Engineer: The target is phosphoglycerate mutase from Pseudomonadota: MFAFLKKIFQAKLPHAALAWQQAGNESGSAYWLYAAPVHLVLQRDSFSLAGPVPLQLDLEDAEALTRSLNTHFAADSLQFFWHQHQWFLRLQQNPHMETTHPQRAVNQDINLFLPTGSGASAWASFQNELQMLLFEHPVNIAREKQRLPTLNSIWCYGGGQLAQ

The starting nanobody, numbered sequentially along its chain, is: QWQLVESGGGLVQAGGSLRLSCTASGFTLRETIMGWYRQTAGNEREWVAFIFPDGSTKYADSVKGRFTISRDNAKNTVYLQMNSLKPEDTAVYYCAAYVIHPSSGIITGAYWGQGTPVTVSS

Predicted complex (target, then binder):
Amino acid sequence: MFAFLKKIFQAKLPHAALAWQQAGNESGSAYWLYAAPVHLVLQRDSFSLAGPVPLQLDLEDAEALTRSLNTHFAADSLQFFWHQHQWFLRLQQNPHMETTHPQRAVNQDINLFLPTGSGASAWASFQNELQMLLFEHPVNIAREKQRLPTLNSIWCYGGGQLAQ
Amino acid sequence: QWQLVESGGGLVQAGGSLRLSCTASGFTLRETIMGWYRQTAGNEREWVAFIFPDGSTKYADSVKGRFTISRDNAKNTVYLQMNSLKPEDTAVYYCAAYVIHPSSGIITGAYWGQGTPVTVSS
């Protein structure tokens, strides 16, 4: 009984918002997500999620990527943050979607784990914008030269807001 | 052979209008995201507008309200209607098509046109 209830409460926790605040920041009433840069691997006719998640970037590359994203979305009431090797996205409003923790999706067809809910279509368009910004980003050009996996998408999960 | 060809650029007086066209051959634009970018000498390309397969659009703040992106799938063409042009709009304009993987929705490639120059004189 209590274990079942604990699983339900843990699944609904605003994990990203809690983590941001526990790191010494203020999550406020905003909606927070983890926003992990990832490598999606093209298999014949689908994509799979490569581990580990998130891809590790040094400070310079993480700042360059964060700056590019935030410059593009400056008028969209959202902001990306990199903090101690974790990636966060702050939204003004609930995106009305359910997401999957990337650990459940590693090495599997990502189509099984796409966001769902009434906001999923708008989110898919947002994901495409992110992918367009990443596609020929200088960070990725440098990573290809070093034979490192590129960041070809951002996996968002653990979404929520602190109560009230 | 895949190509994007821009046309419609030229010289125009400030306050005037131009309509740029970008036509694809060798692939269909219906399931692509189309974008317009512009570039001035010595600077990086600047995003101007996107149009998505569902017809939704997005604009850079510097052109919002003056520029309109649209598409005609029957003609395999995307347009940029540029009104109330300013000298600051002087640039080479490029169109881009982003290929979406049909099953996953992930972007797998991009095609670029050659660019069409636009000069806005004061």
């Amino acid at each position: 009984m209590f274990a079942f209830l604990k699983k339900i409460f843990q699944a609904k926790l605003p994990h990203a918002a809690l983590a941001w605040q526990q790191a010494g920041n203020e999550s406020g009433s905003a909606y927070w997500l983890y926003a992990a840069p990832v490598h999606l691997v093209l298999q014949r006719d689908s994509f799979s999620l490569a581990g580990p998640v998130p891809l590790q970037l040094d400070l310079e590359d993480a700042e360059a990527l964060t700056r590019s994203l935030n410059t593009h979305f400056a008028a969209d009431s959202l902001q990306f943050f990199w903090h101690q090797h974790q990636w966060f996205l702050r939204l003004q409003q609930n995106p009305h979607m359910e997401t999957t923790h990337p650990q459940r999706a590693v090495n599997q067809d990502i189509n099984l784990f796409l966001p769902t809910g009434s906001g999923a279509s708008a989110w898919a368009s947002f994901q495409n914008e992110l992918q367009m910004l990443l596609f020929e980003h200088p960070v990725n050009i440098a990573r290809e030269k070093q034979r490192l996996p590129t960041l070809n998408s951002i996996w968002c999960y653990g979404g929520g807001q602190l109560a009230q | 052979q895949w190509q994007l060809v821009e046309s419609g650029g030229g010289l125009v007086q400030a306050g005037g209008s131009l309509r740029l066209s970008c036509t694809a051959s060798g692939f269909t634009l219906r399931e692509t995201i189309m974008g317009w970018y512009r570039q001035t000498a010595g600077n990086e390309r600047e995003w101007v507008a996107f149009i998505f397969p569902d017809g939704s659009t997005k604009y850079a703040d510097s052109v919002k309200g003056r520029f309109t992106i649209s598409r005609d799938n029957a003609k395999n063409t995307v347009y940029l209607q540029m009104n109330s042009l300013k000298p600051e709009d002087t640039a080479v304009y490029y169109c881009a098509a982003y290929v979406i993987h049909p099953s996953s929705g992930i972007i797998t490639g991009a095609y670029w046109g050659q660019g069409t120059p636009v000069t806005v004189s004061s």

Analyst: All structures and binding outcomes here are computed predictions, not measurements.

Engineer: The first round pairs I33F in CDR1 with S104D in CDR3. I33 rests against target N128 and M132, while S104 only grazes target F47 and N111. Should the pair raise or lower binding?

Analyst: Lower it sharply, by prediction, so the starting design remains the parent sequence. F33 keeps the same partners and D104 makes only glancing contacts, while binder S103 loses its hydrogen bond to the target's D45 backbone. Extra bulk or charge may unsettle the loops, but neither mutation can be singled out.

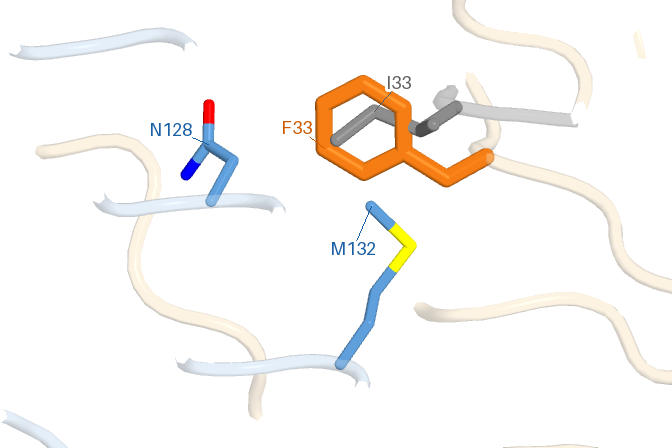
I33F beside target N128 and M132, with the old side chain gray, the new one orange and target residues blue. These views use one predicted model apiece and draw its polar contacts as dashes; only those that persist from model to model count as bonds in the text.

Engineer: Next is K58I in CDR2, where the lysine forms salt bridges with target D76 and E129. True or false: this costs binding.

Analyst: True, and the predicted loss is large. Isoleucine still touches target E129 but cannot pair with either acid. Contacts shift elsewhere, including a new salt bridge from binder R45 to target E136, without making up the loss. The acidic patch seems to need a positive partner, so K58 stays.

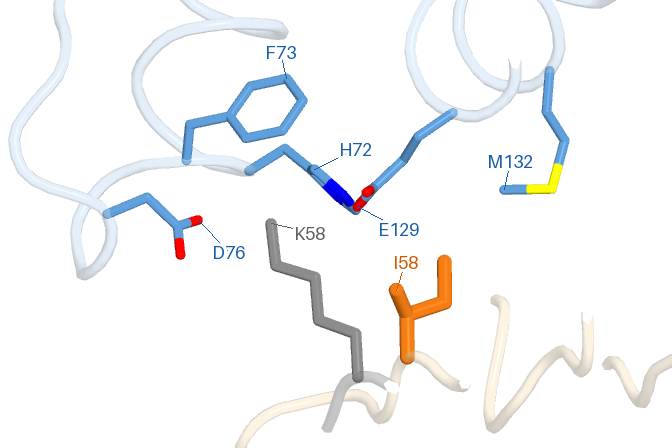
K58I with target H72, F73, D76, E129 and M132.

Engineer: A110 in CDR3 touches target F135. Is the A110L variant a tighter or looser binder?

Analyst: Tighter, as modelled, and it becomes the parent sequence. Leucine keeps the contact with target F135 and reaches E136 on the same helix. In this background, covering more of that surface may be what helps.

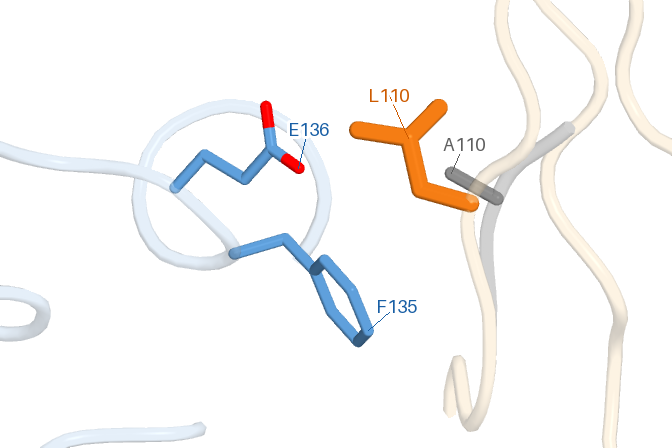
A110L with target F135 and E136.

Engineer: L110S then replaces that leucine lying against target F135 and E136. Which direction does binding move?

Analyst: Downward in the prediction, so leucine stays. Serine still touches target F135 and hydrogen bonds to E136, while the backbone of binder S103 loses its bond to target N111. A hydroxyl must shed water to enter an interface, and it may suit this aromatic neighbour less than a nonpolar group does.

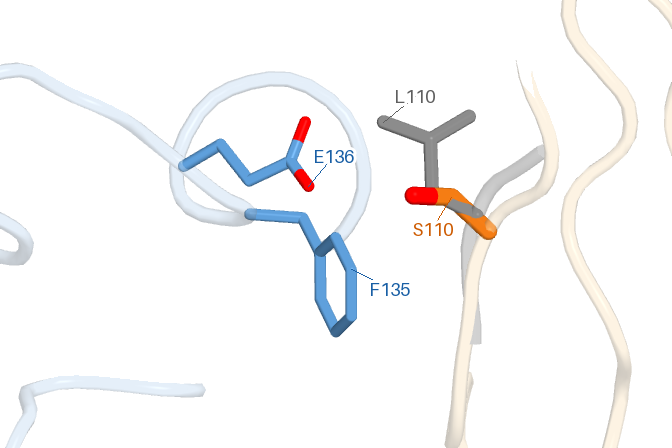
L110S with target F135 and E136.

Engineer: I106 in CDR3 nestles among target L40, F47 and I110. Verdict on I106L?

Analyst: Predicted to be strongly detrimental, and it is dropped. Leucine touches target F47, I110 and Q131 but loses L40, and binder S103 again loses its backbone bond to target N111. Leucine is the same size as isoleucine but branches farther from the backbone, so this hydrophobic patch probably selects for shape.

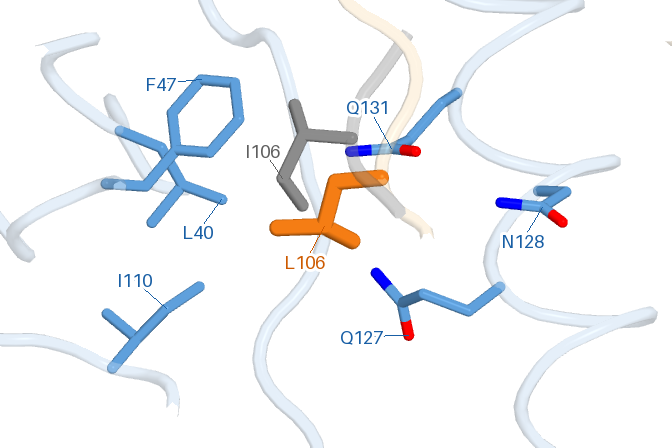
I106L among target L40, F47, I110 and Q131.

Engineer: Now L29I comes with S103R. L29 in CDR1 has no lasting target contact. S103 in CDR3 hydrogen bonds to the target's D45 backbone and, through its own backbone, to target N111. What happens to binding?

Analyst: It is expected to go up, and both mutations join the parent sequence. R103 trades the D45 bond for a salt bridge with target D109 and keeps the N111 bond, while I29 still has no stable partner. The new charge pair is the likelier cause, though this round cannot separate the mutations.

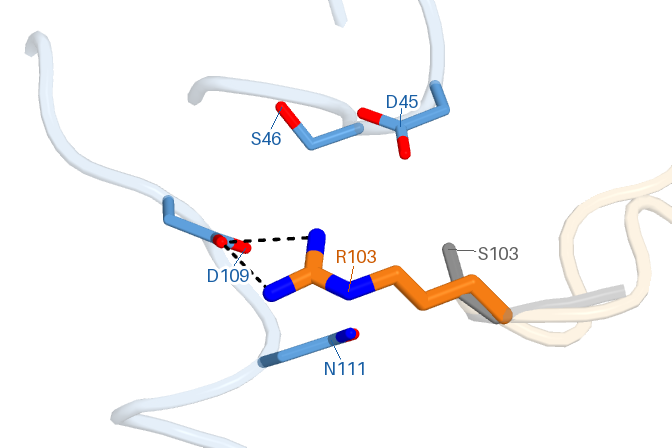
S103R with target D45, S46, D109 and N111.

Engineer: E31 in CDR1 makes no consistent contact with the target. Would E31N raise or lower binding?

Analyst: Neither; predicted binding is about unchanged, and E31 is kept. Asparagine does not engage the target either, which probably explains the indifference. Binder F50 loses touch with target E129 at no evident cost.

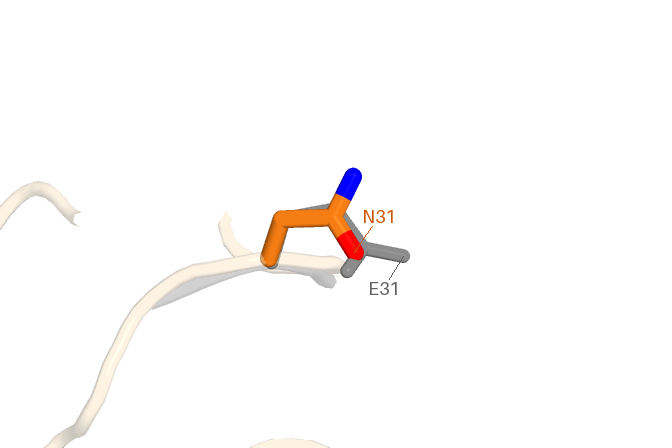
E31N, with no target residue near enough to draw.

Engineer: H101Y and I107H come together in CDR3. H101 lies against target D45 and F47 and hydrogen bonds to the D45 backbone. I107 lines target N128, Q131, M132 and F135, with a backbone bond to Q131. True or false: the pair costs binding.

Analyst: True, with a large computed loss, so neither is kept. The variant cannot be placed reliably on the target, leaving its contacts unknown. Tyrosine may be too bulky, or histidine too polar beside target M132 and F135, but both ideas are conjecture.

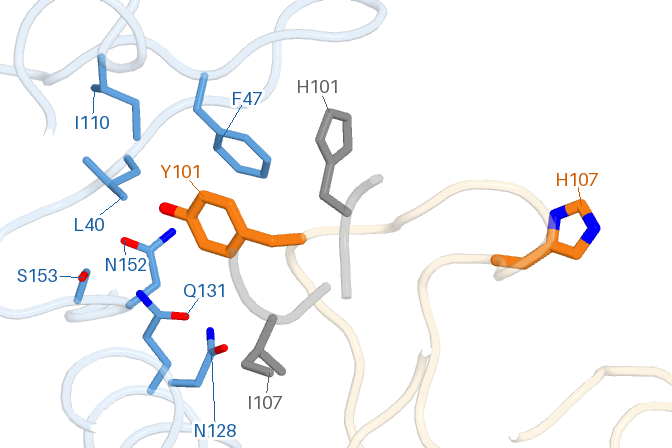
H101Y and I107H laid onto the parent sequence's pose, with target L40, F47, I110, N128 and Q131.

Engineer: I100 in CDR3 only brushes target N128. Is the I100A variant tighter or looser?

Analyst: Looser, by prediction, so I100 stays. Alanine has no persistent target contact, binder R103 loses its backbone bond to target N111, and binder I107 slips off target F135. The isoleucine may brace the loop so that its neighbours can reach their partners.

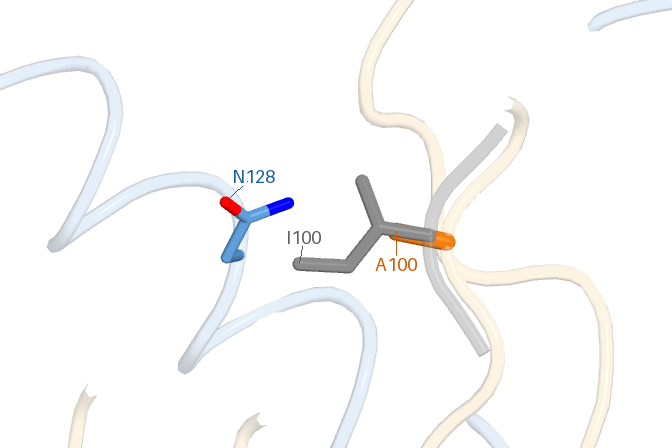
I100A beside target N128.

Engineer: In the current parent sequence, F52 in CDR2 touches target S125. Which way does binding move with F52W?

Analyst: Upward, as modelled, and the mutation is carried forward. Tryptophan spreads across target S125, N128, E129 and M132 and hydrogen bonds to N128. Its larger ring system likely suits this partly polar helix face, offering both a broad surface and an NH donor that phenylalanine lacks.

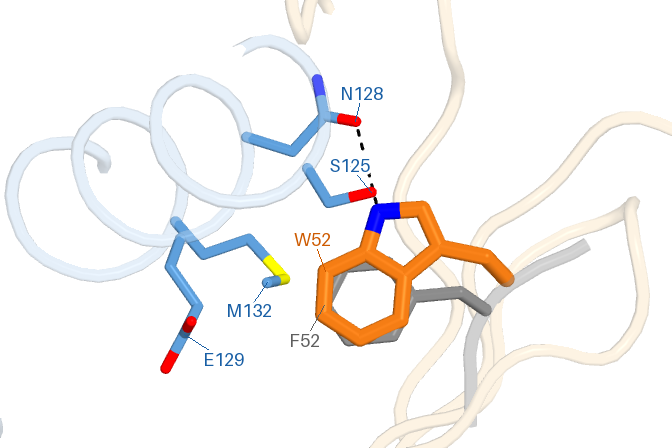
F52W with target S125, N128, E129 and M132.

Engineer: W52K replaces that tryptophan on the helix, together with I107E. I107 now contacts target Q131, M132 and F135, keeping its backbone bond to Q131. Verdict?

Analyst: Severely detrimental in the prediction, and both are discarded. No trustworthy bound arrangement emerges, so contacts cannot explain the result. Putting charges where large hydrophobic side chains cover target M132 is plausibly costly, but either mutation could be responsible.

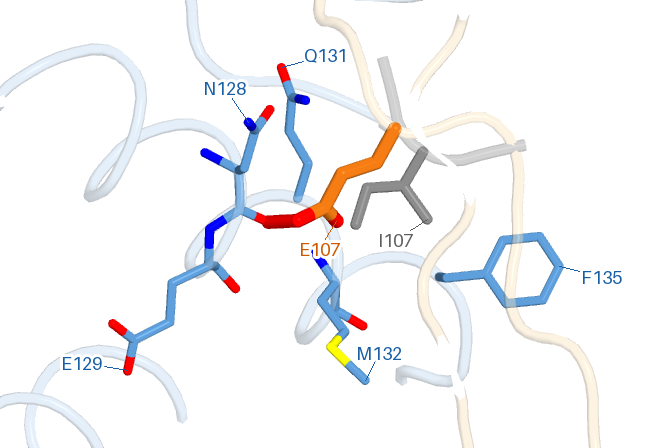
I107E with target N128, E129, Q131, M132 and F135.

Engineer: Next are Y98F and H101D in CDR3. Y98 leans on target M132, while H101 touches target D45 and F47 and bonds to the D45 backbone. What happens to binding?

Analyst: It is expected to stay put, and the parent sequence is unchanged. F98 still meets target M132, suggesting that the hydroxyl is dispensable. D101 keeps only target F47, and binder R103 loses its backbone bond to target N111. The lost hydrogen bonds seem not to be decisive, unless the mutations offset each other, so losing the N111 bond may not explain the earlier setbacks.

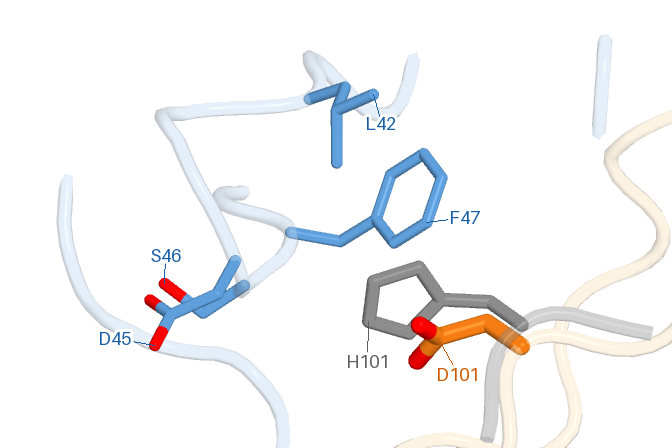
H101D with target L42, D45, S46 and F47.

Engineer: Binder I106 now touches target L40, F47, I110 and Q131. Would I106V raise or lower binding?

Analyst: Neither; computed binding is about level, and isoleucine stays. Valine gives up target I110 and Q131 but holds L40 and F47. Set beside the leucine result, this suggests that a nonpolar side chain branched near the backbone and touching L40 matters more than overall reach.

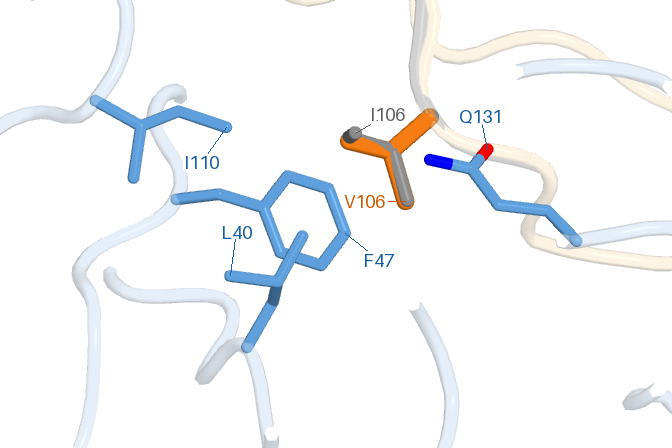
I106V with target L40, F47, I110 and Q131.

Engineer: I106T changes that same isoleucine, alongside W52F. W52 spans target S125, N128, E129 and M132 and bonds to N128. True or false: the pair costs binding.

Analyst: True, predicted binding falls steeply, and neither is adopted. F52 retains only target S125 and T106 only target F47, although binder S104 gains contact with target I110. Undoing the tryptophan gain probably contributes. Threonine resembles valine in shape, but its hydroxyl may suit the hydrophobic patch poorly. The share owed to each is uncertain.

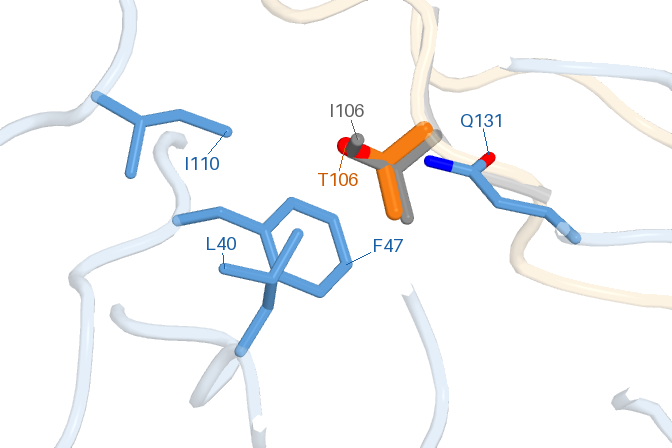
I106T with target L40, F47, I110 and Q131.

Engineer: Binder L110 sits against target F135 and E136. Is the L110A variant tighter or looser?

Analyst: Neither; modelled affinity roughly matches the parent sequence, which keeps leucine. Alanine touches only target F135. Elsewhere, binder W47 loses a hydrogen bond to target H72, and binder W52 and I107 lose target M132 and F135, respectively. The contacts do not explain why this is neutral when A110L helps earlier. Leucine's advantage may depend on the rest of the sequence.

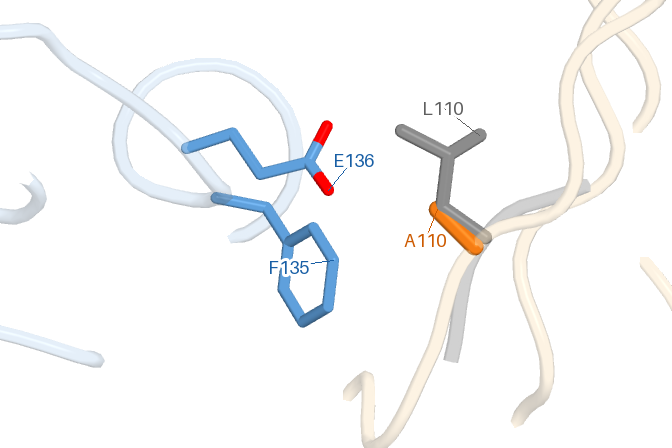
L110A with target F135 and E136.

Engineer: Which design comes out best overall?

Analyst: The one carrying L29I, F52W, S103R and A110L, predicted to bind far better than the start, with a confidently modelled interface: QWQLVESGGGLVQAGGSLRLSCTASGFTIRETIMGWYRQTAGNEREWVAFIWPDGSTKYADSVKGRFTISRDNAKNTVYLQMNSLKPEDTAVYYCAAYVIHPRSGIITGLYWGQGTPVTVSS

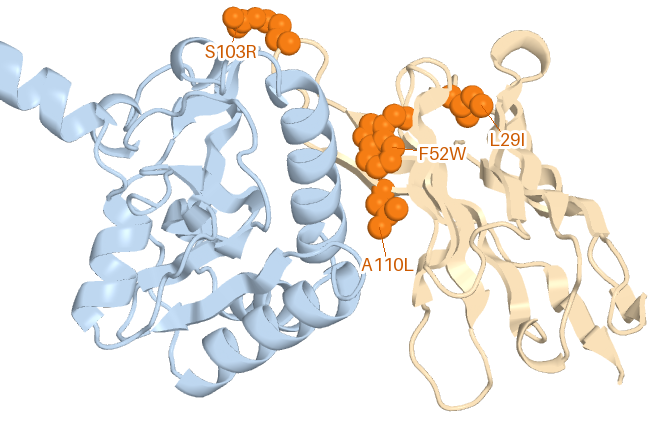
The whole final complex, with the target pale blue, the binder pale orange and side chains that differ from the start as orange spheres.

Engineer: What does this target want from a binder?

Analyst: The predictions favor aromatic and nonpolar cover along the target helix from S125 to F135, supplied by binder I33, F50, W52, Y98 and I107, with tryptophan preferred to phenylalanine at 52. The target's L40 and F47 patch suits isoleucine or valine at binder position 106. Positive side chains are favored opposite its acids: binder K58 facing D76 and E129 and, less certainly, binder R103 facing D109. Binder I100 seems worth keeping as loop support, and position 110 suits leucine or, in the final background, alanine.

On the binder, the predictions argue against removing the charge at 58, and against leucine at 106, alanine at 100 and serine at 110. Polar or charged replacements at 52, 106 and 107 also look risky, as do I33F, S104D and H101Y, though that evidence comes only from paired mutations.